# Fitting a Nanobody to a Positively Charged, Partly Greasy Surface

This site poses two problems at once. Much of it is positively charged, lined with arginines and lysines that call for acidic partners. Between them lies a small water-shy patch that offers no charge to grip and rewards close packing instead. A good binder must serve both, and a side chain that suits one may be wasted on the other.

The target is the putative regulatory protein EV215_1929, a bacterial protein, and the sequence used may be one domain of it. The binder is a nanobody, a single antibody domain that makes contact mainly through three loops, CDR1, CDR2 and CDR3. Every structure and every verdict below comes from computation; nothing has been tested in a laboratory.

Target sequence: MGVIRIGFGNIAMKNRIIAIVSPDTAPSKRLKERAKNENLLIDATNGKKTRALIITDSNHVIMSAINPETLLGRIEKGEK

Starting nanobody: EVQLVESGGGLVQAGGSLRLSCVASGITVEDSILAWYRQPPGNERDWVATIEDELPIYADSVKGRFTVSRDNAKNTLYLQMNSLEPEDTATYYCWDEMNAIWGQGTLVTVSS

The two are predicted to dock like this:
Amino acid sequence: MGVIRIGFGNIAMKNRIIAIVSPDTAPSKRLKERAKNENLLIDATNGKKTRALIITDSNHVIMSAINPETLLGRIEKGEK
Amino acid sequence: EVQLVESGGGLVQAGGSLRLSCVASGITVEDSILAWYRQPPGNERDWVATIEDELPIYADSVKGRFTVSRDNAKNTLYLQMNSLEPEDTATYYCWDEMNAIWGQGTLVTVSS
Repeated sequence: MGVIRIGFGNIAMKNRIIAIVSPDTAPSKRLKERAKNENLLIDATNGKKTRALIITDSNHVIMSAINPETLLGRIEKGEK
Repeated sequence: EVQLVESGGGLVQAGGSLRLSCVASGITVEDSILAWYRQPPGNERDWVATIEDELPIYADSVKGRFTVSRDNAKNTLYLQMNSLEPEDTATYYCWDEMNAIWGQGTLVTVSS
């Protein structure tokens, strides 16, 4: 169905995204660590600072260097 | 602090060309994902082009006419606009997709 670009040639399936959250809070850091420990953490940052955590309906967590505001625009407007 | 400063806008006849510049400070364009957007008069801001890791990506409306590029030594993003049409009239903005920073914009007017 639909996809969005999440940086550095990586794409995500739009209809599998539950939430996009800030990586900077204690709950978000715990969520990321849980995903890492369960081998459900996907690093799409190309080594750049994580600016968004994308949470999927399969409990994967995707790290993106793209600001949540940019990702929101892609979802709302159907932009790449 | 991150700043993006656009320049190169102006009045041009249909069929003409312009090159816009976006000079960056506080970031390195080589390590960034930068984009051009435009806002036609009385309309919403529309995505034009993005360059990430030397891969340009274009909106369908500008493919084949516009070219995004960067000069890492000058820390500058460019938009080469060819075969301009009146509907390309807009304020053009540079956008940092990672830091969520807009430039102040540069006006392009394409007359028929």

Residues are numbered sequentially along each chain, not by an antibody scheme. On the target, the positive charges are Arg5, Arg51, Arg74, Lys48, Lys77 and Lys80, and the greasy patch is Phe8, Ala65 and Ile66. In the starting model, the binder's Ile33 (CDR1) packs on Phe8 and Ile66, Glu97 (CDR3) pairs with Arg74, and Glu44 (framework) pairs with Lys77.

Each step mutates the working design, the best found so far. Try to guess each outcome before reading on.

## CDR2 and CDR3 beside two arginines

Step 1 puts valine in place of Ile57 in CDR2 and aspartate in place of Asn99 in CDR3. Ile57 packs on target Arg5, while Asn99 hydrogen-bonds to target Arg51. Computed binding stays about level, so the starting design remains the working design. Val57 still packs on Arg5, and Asp99 now forms a salt bridge with Arg51. Each new residue probably does much the same job as the old one.

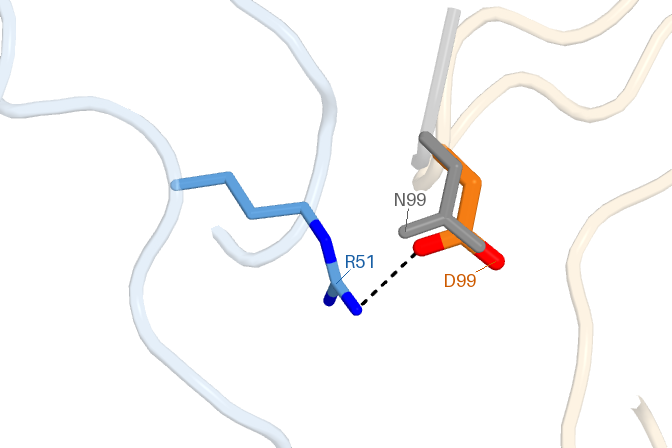
Aspartate in place of Asn99, with the old side chain in gray, the new one in orange and target Arg51 in blue. Throughout, dashed lines are the polar contacts of just the one model drawn; a bond that most other predictions lack is treated as absent in the text.

## CDR1 on the greasy patch, CDR3 alongside

Step 2 places phenylalanine in place of Ile33 and glycine in place of Ala100. Ile33 packs on the target's Phe8 and Ile66; Ala100 packs on its Asn67. The pair is predicted to strengthen binding and becomes the working design. Phe33 keeps both contacts and adds Gly7, whereas Gly100 hardly meets Asn67. A larger aromatic ring plausibly covers more of the greasy patch, but the two mutations are not separated here.

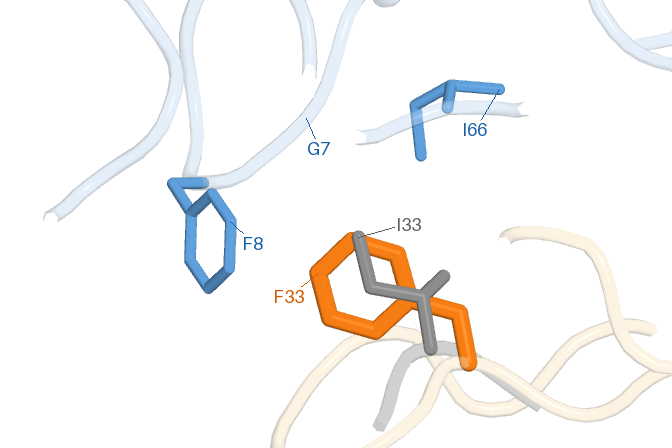
Phenylalanine in place of Ile33, near target residues Gly7, Phe8 and Ile66.

Step 3 combines three mutations: isoleucine in place of Thr28, phenylalanine in place of Met98 and aspartate in place of Asn99. Thr28, in CDR1, has no steady contact. Met98 packs on target Phe8, Arg51 and Ala65, and its backbone hydrogen-bonds to Arg51; the side chain of Asn99 also bonds to Arg51. The trio is expected to hurt binding badly, and the working design stands. The model no longer places these residues reliably against the target, so no contact can explain the drop or say which mutation caused it.

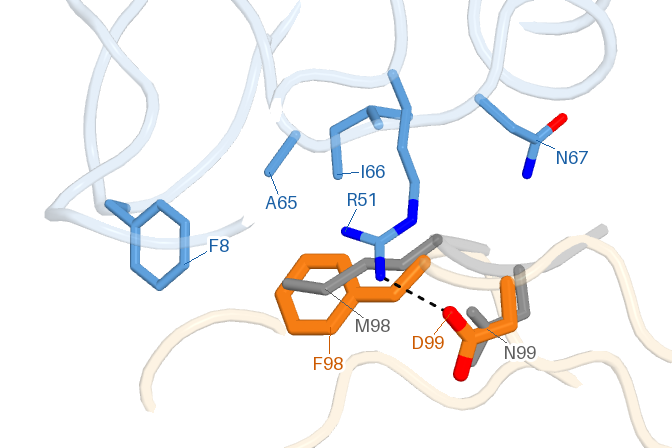
Phenylalanine in place of Met98 and aspartate in place of Asn99, near target residues Phe8, Arg51, Ala65, Ile66 and Asn67.

## The CDR2 turn

Step 4 puts leucine in place of Pro56, which has no steady contact with the target. The modelled interaction gets stronger, and Leu56 joins the working design. Leu56 makes no steady contact either; the changes are around it. Binder Glu52 gains a salt bridge with target Arg74 and Leu55 now packs on Arg5, while Asp31 and Asp60 lose their salt bridges with Lys48 and Lys80. The benefit may be indirect, since proline restrains a backbone more than leucine does.

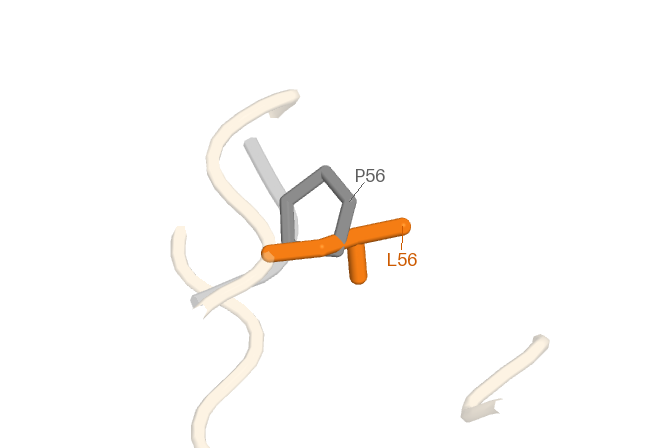
Leucine in place of Pro56, with no target residue close enough to be drawn.

Step 5 returns to valine in place of Ile57 and aspartate in place of Asn99, now on the new background. Ile57 packs on target Arg5 and Lys80; Asn99 hydrogen-bonds to Arg51. There is again next to no change in computed binding, and neither mutation is kept. Val57 holds on to Lys80 but not Arg5, Asp99 pairs with Arg51, and Asp60 regains its salt bridge with Lys80. Small losses and gains may simply cancel.

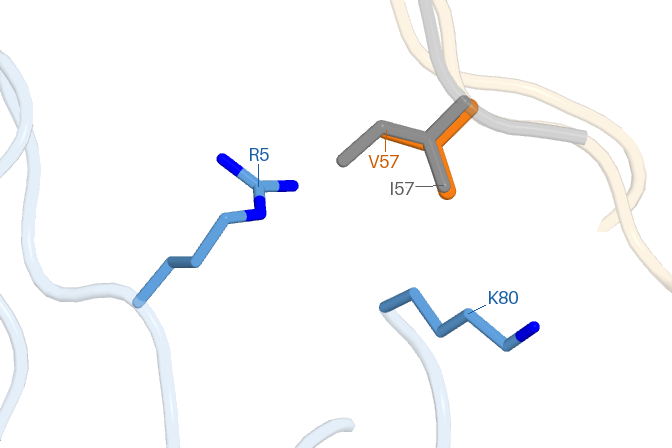
Valine in place of Ile57, near target residues Arg5 and Lys80.

## CDR3 at Arg51, CDR1 at the patch

Step 6 tests aspartate in place of Asn99 alone, against the same hydrogen bond to target Arg51. Predicted binding barely moves, and Asn99 stays in the working design. The salt bridge with Arg51 forms as before, while the binder's Lys63 now sits near the target's Lys80, like charge facing like. At this position, a charged partner and a polar one look interchangeable.

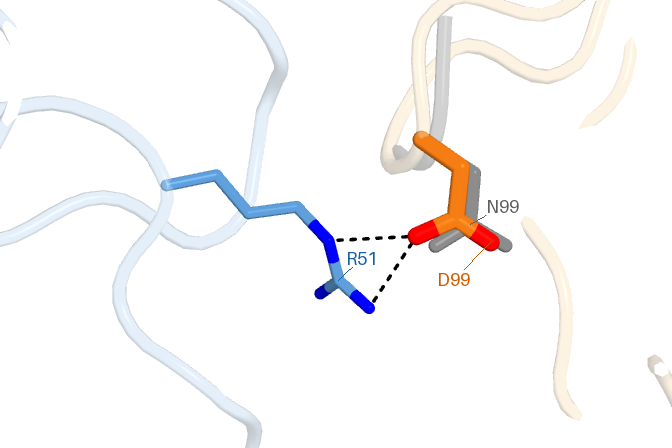
Aspartate in place of Asn99, near target Arg51.

Step 7 makes three mutations: leucine in place of Phe33, asparagine in place of Asp53 and isoleucine in place of Met98. Phe33 packs on target Phe8 and Ile66, Asp53 only grazes Phe8, and Met98 packs on Phe8, Arg51 and Ala65 with a backbone hydrogen bond to Arg51. Computed binding goes down sharply, and the working design is unchanged. None of the three new residues has a dependable modelled position, so the blame cannot be divided among them.

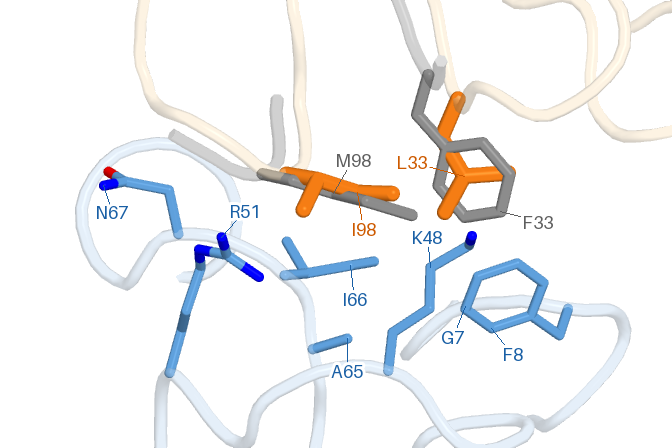
Leucine in place of Phe33 and isoleucine in place of Met98, near target residues including Phe8, Arg51, Ala65 and Ile66.

## The base of CDR2

Step 8 sets aspartate in place of Thr50 and valine in place of Leu55. Thr50 lightly touches target Arg5, Arg74 and Lys80, and Leu55 packs on Arg5. The pair is predicted to weaken binding greatly, and it is dropped. Asp50 does form a salt bridge with Arg5, but Val55 has no steady contact, and the framework residues Tyr37 and Trp47 lose their contacts with target Glu79. One new charge pair apparently does not repay that lost packing.

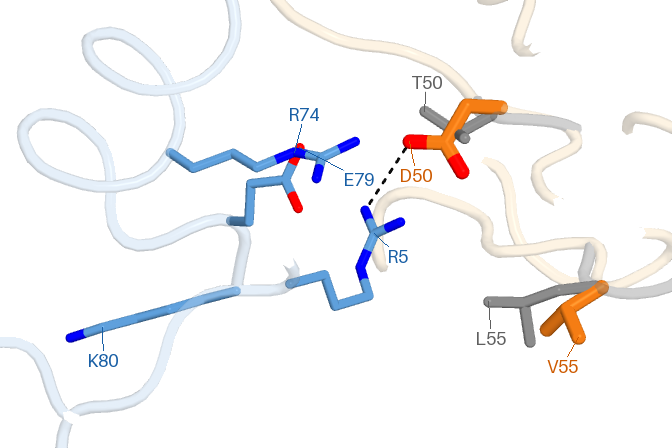
Aspartate in place of Thr50 and valine in place of Leu55, near target residues Arg5, Arg74, Glu79 and Lys80.

Step 9 puts aspartate in place of Ile57, which packs on target Arg5 and Lys80. The mutation is expected to hurt binding severely, so Ile57 stays. Despite two positive neighbors, Asp57 gains no salt bridge. It only brushes Lys80, and Tyr37 again loses its contacts with Glu79. A small acid probably cannot replace the packing of a greasy side chain here.

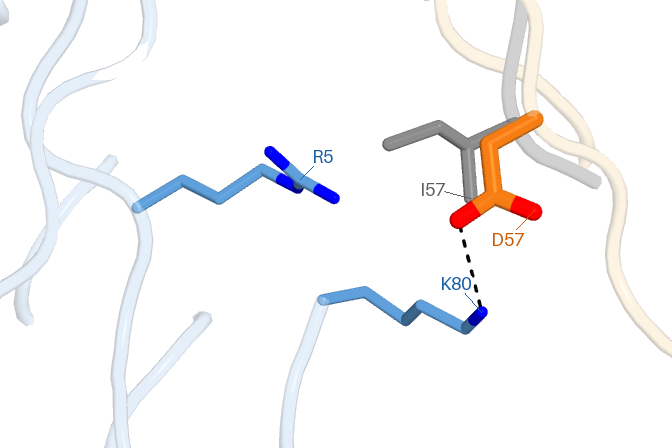
Aspartate in place of Ile57, near target residues Arg5 and Lys80.

## The CDR3 loop and its neighbors

Step 10 places arginine in place of Gly100, which scarcely touches target Asn67. The modelled interaction gets far weaker, and glycine is retained. Arg100 has no trustworthy placement. A long, positively charged side chain may be too bulky for this spot, and the surrounding surface is already rich in positive charge.

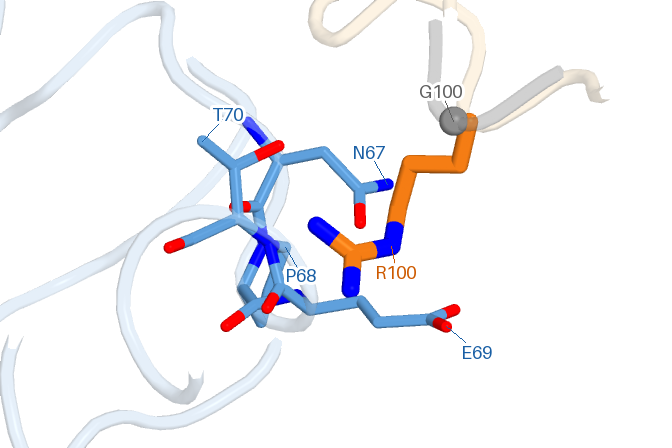
Arginine in place of Gly100, laid onto the earlier design's pose, near target residues Asn67, Pro68, Glu69 and Thr70.

Step 11 puts alanine in place of Asp53 and valine in place of Ile57. Asp53 just grazes target Phe8; Ile57 packs on Arg5 and Lys80. The result is a near tie, and the working design does not change. Ala53 has no steady contact, and Val57 keeps Lys80 but not Arg5. Asp53 had little contact to lose, which fits the flat outcome.

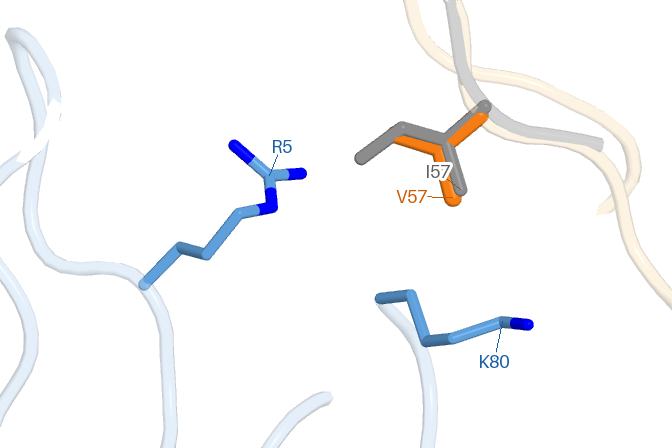
Valine in place of Ile57, near target residues Arg5 and Lys80.

Step 12 makes aspartate the replacement for Glu97. Glu97 forms a salt bridge with target Arg74, packs on Thr70, and makes backbone hydrogen bonds to Asn67 and Thr70. Binding is predicted to weaken drastically, and Glu97 remains. The model gives Asp97 no reliable position. The charge is the same but the side chain is shorter, so reach may matter as much as charge.

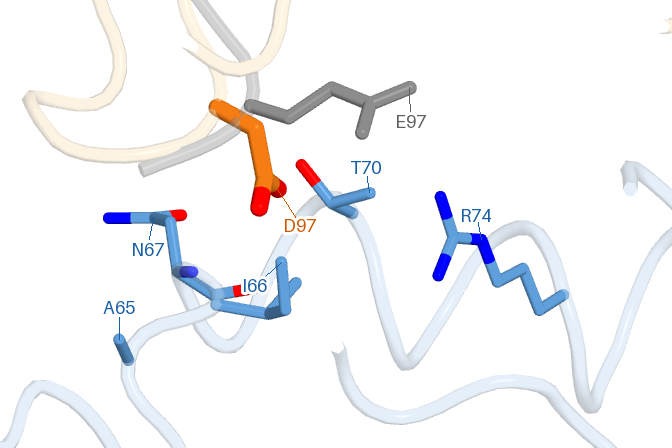
Aspartate in place of Glu97, laid onto the earlier design's pose, near target residues Ala65, Ile66, Asn67, Thr70 and Arg74.

Step 13 tries leucine in place of Met98, which packs on target Phe8, Arg51 and Ala65 and hydrogen-bonds to Arg51 through its backbone. Computed binding goes down, clearly though not drastically, and Met98 stays. Leu98 keeps the backbone bond and gains Ile66 but loses Phe8. Losing that aromatic neighbor may be part of the cost.

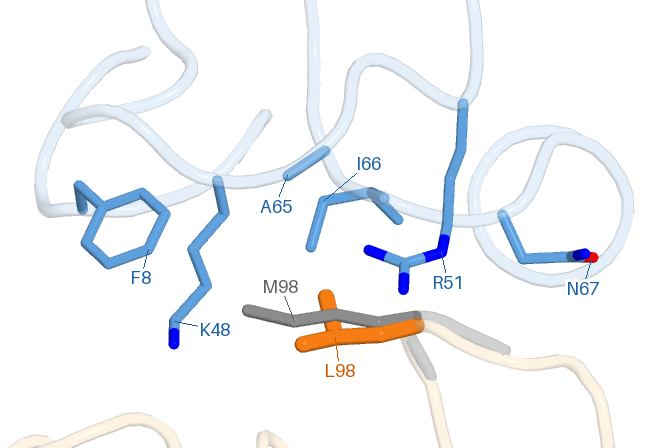
Leucine in place of Met98, near target residues including Phe8, Arg51, Ala65 and Ile66.

Step 14 combines alanine in place of Asp53, phenylalanine in place of Met98 and aspartate in place of Asn99. Asp53 grazes target Phe8, Met98 has the contacts just described, and Asn99 hydrogen-bonds to Arg51. The trio is expected to help, and it becomes the working design. Phe98 keeps all of Met98's contacts and adds Ile66, while Asp99 pairs with Arg51. The broader greasy contact is a plausible reason, especially as Asp99 alone changed little, but phenylalanine has not been tested by itself.

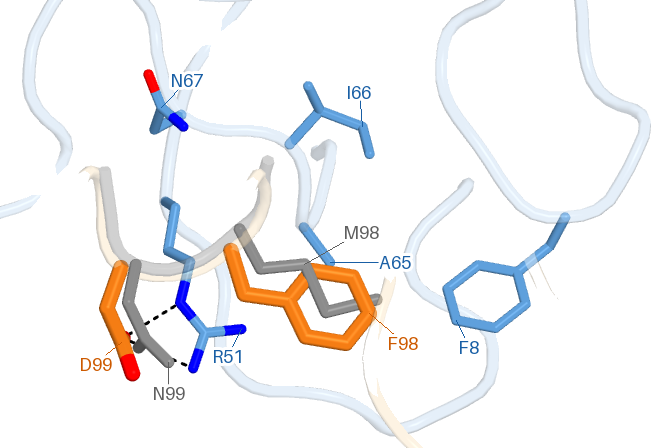
Phenylalanine in place of Met98 and aspartate in place of Asn99, near target residues Phe8, Arg51, Ala65, Ile66 and Asn67.

Step 15 puts methionine in place of Gly100, still hardly in touch with target Asn67. The mutation is predicted to weaken binding heavily, and glycine stays. Met100 cannot be placed with any assurance. It is uncharged, unlike the earlier arginine, so size is the likelier common problem.

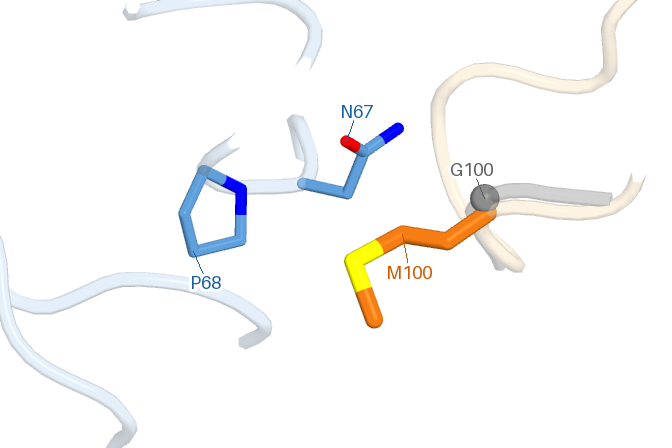
Methionine in place of Gly100, laid onto the earlier design's pose, near target residues Asn67 and Pro68.

Step 16 sets methionine in place of Phe98 and alanine in place of Gly100. Phe98 packs on target Phe8, Arg51, Ala65 and Ile66; Gly100 barely reaches Asn67. The modelled interaction gets weaker, a plain drop, and neither mutation is kept. Met98 loses Ile66, whereas Ala100 gains packing on Asn67. That extra contact evidently does not rescue the pair, though the two effects cannot be told apart.

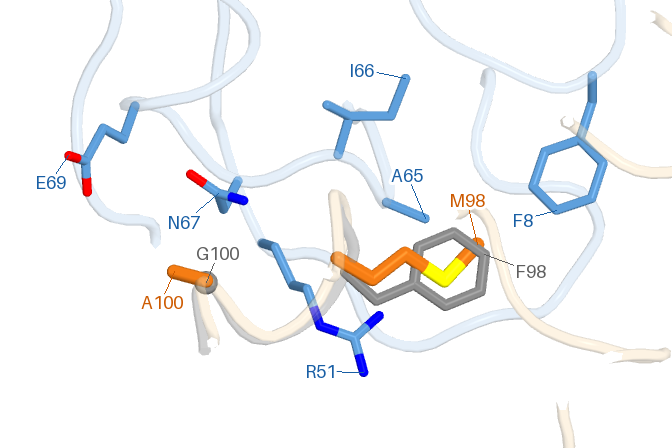
Methionine in place of Phe98 and alanine in place of Gly100, near target residues including Phe8, Arg51, Ile66 and Asn67.

## CDR1 at Lys48, and CDR3 again

Step 17 puts tyrosine in place of Asp31, which lies close to target Lys48 with only slight contact. Computed binding falls steeply, and Asp31 is kept. Tyr31 touches Lys48 just as lightly, so the contacts do not account for the fall. Losing a negative charge near a lysine is one possible reason.

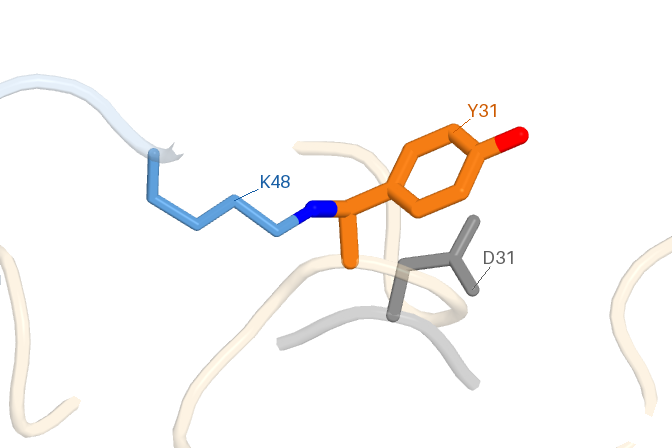
Tyrosine in place of Asp31, near target Lys48.

Step 18 places tryptophan in place of Phe98 and asparagine in place of Gly100. Phe98 covers target Phe8, Arg51, Ala65 and Ile66, and Gly100 makes almost no contact. The pair is expected to hurt binding strongly, and the working design holds. Neither new residue settles into a believable position. Both are larger than what they replace, so crowding is possible, but the pair hides which matters more.

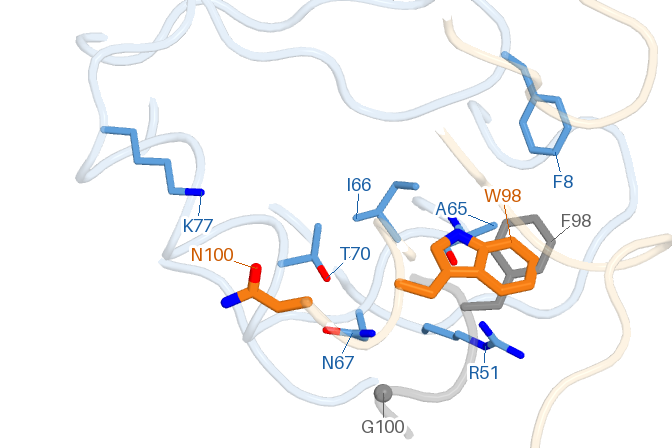
Tryptophan in place of Phe98 and asparagine in place of Gly100, near target residues including Phe8, Arg51, Ile66 and Asn67.

## The finished interface

The best design overall is the one from step 14. It is predicted to bind far better than the starting nanobody, and it carries Phe33, Ala53, Leu56, Phe98, Asp99 and Gly100.

Final design: EVQLVESGGGLVQAGGSLRLSCVASGITVEDSFLAWYRQPPGNERDWVATIEAELLIYADSVKGRFTVSRDNAKNTLYLQMNSLEPEDTATYYCWDEFDGIWGQGTLVTVSS

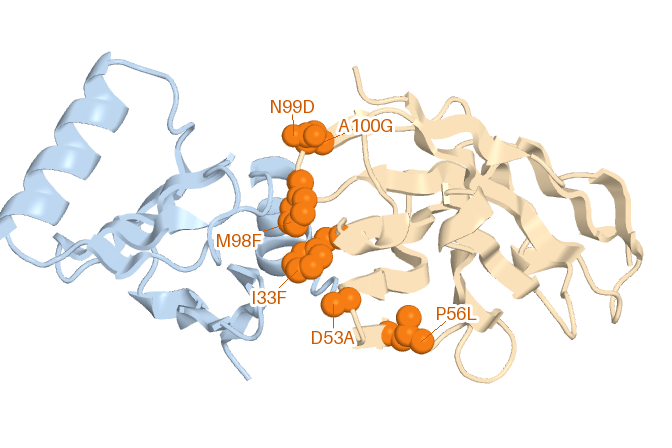
The whole final complex, with the target in pale blue, the binder in pale orange and the side chains that differ from the start as orange spheres.

## What this target wants from a binder

The predictions favor aromatic packing on the greasy patch formed by target Phe8, Ala65 and Ile66. Phenylalanine at binder positions 33 and 98 fills that role in the best design, although each arrived with other mutations. At 98, leucine alone is worse, and methionine, isoleucine and tryptophan all appear in losing combinations. Phenylalanine itself also appears in one, beside isoleucine at 28.

They favor acids where these can reach the positive charges. Glu97 pairs with Arg74, and even aspartate fails there. Asp31, near Lys48, does not tolerate tyrosine. Position 99 is more relaxed, since asparagine and aspartate both suit Arg51. Glu52, paired with Arg5 and Arg74 in the final model, and Glu44, paired with Lys77, were never varied, so their worth is only inferred.

In CDR2, position 57 needs a greasy side chain: isoleucine and valine perform alike, and aspartate does not. Leucine at 56 helps without touching the target. Leu55 packs on Arg5, and valine there lost only alongside a change at 50. Position 53 seems to matter little, as alanine is tolerated.

What to avoid is bulk at position 100, where glycine is the safest choice, and acids added merely because a positive charge is near. On this surface, a new charge is predicted to pay only when the packing around it survives.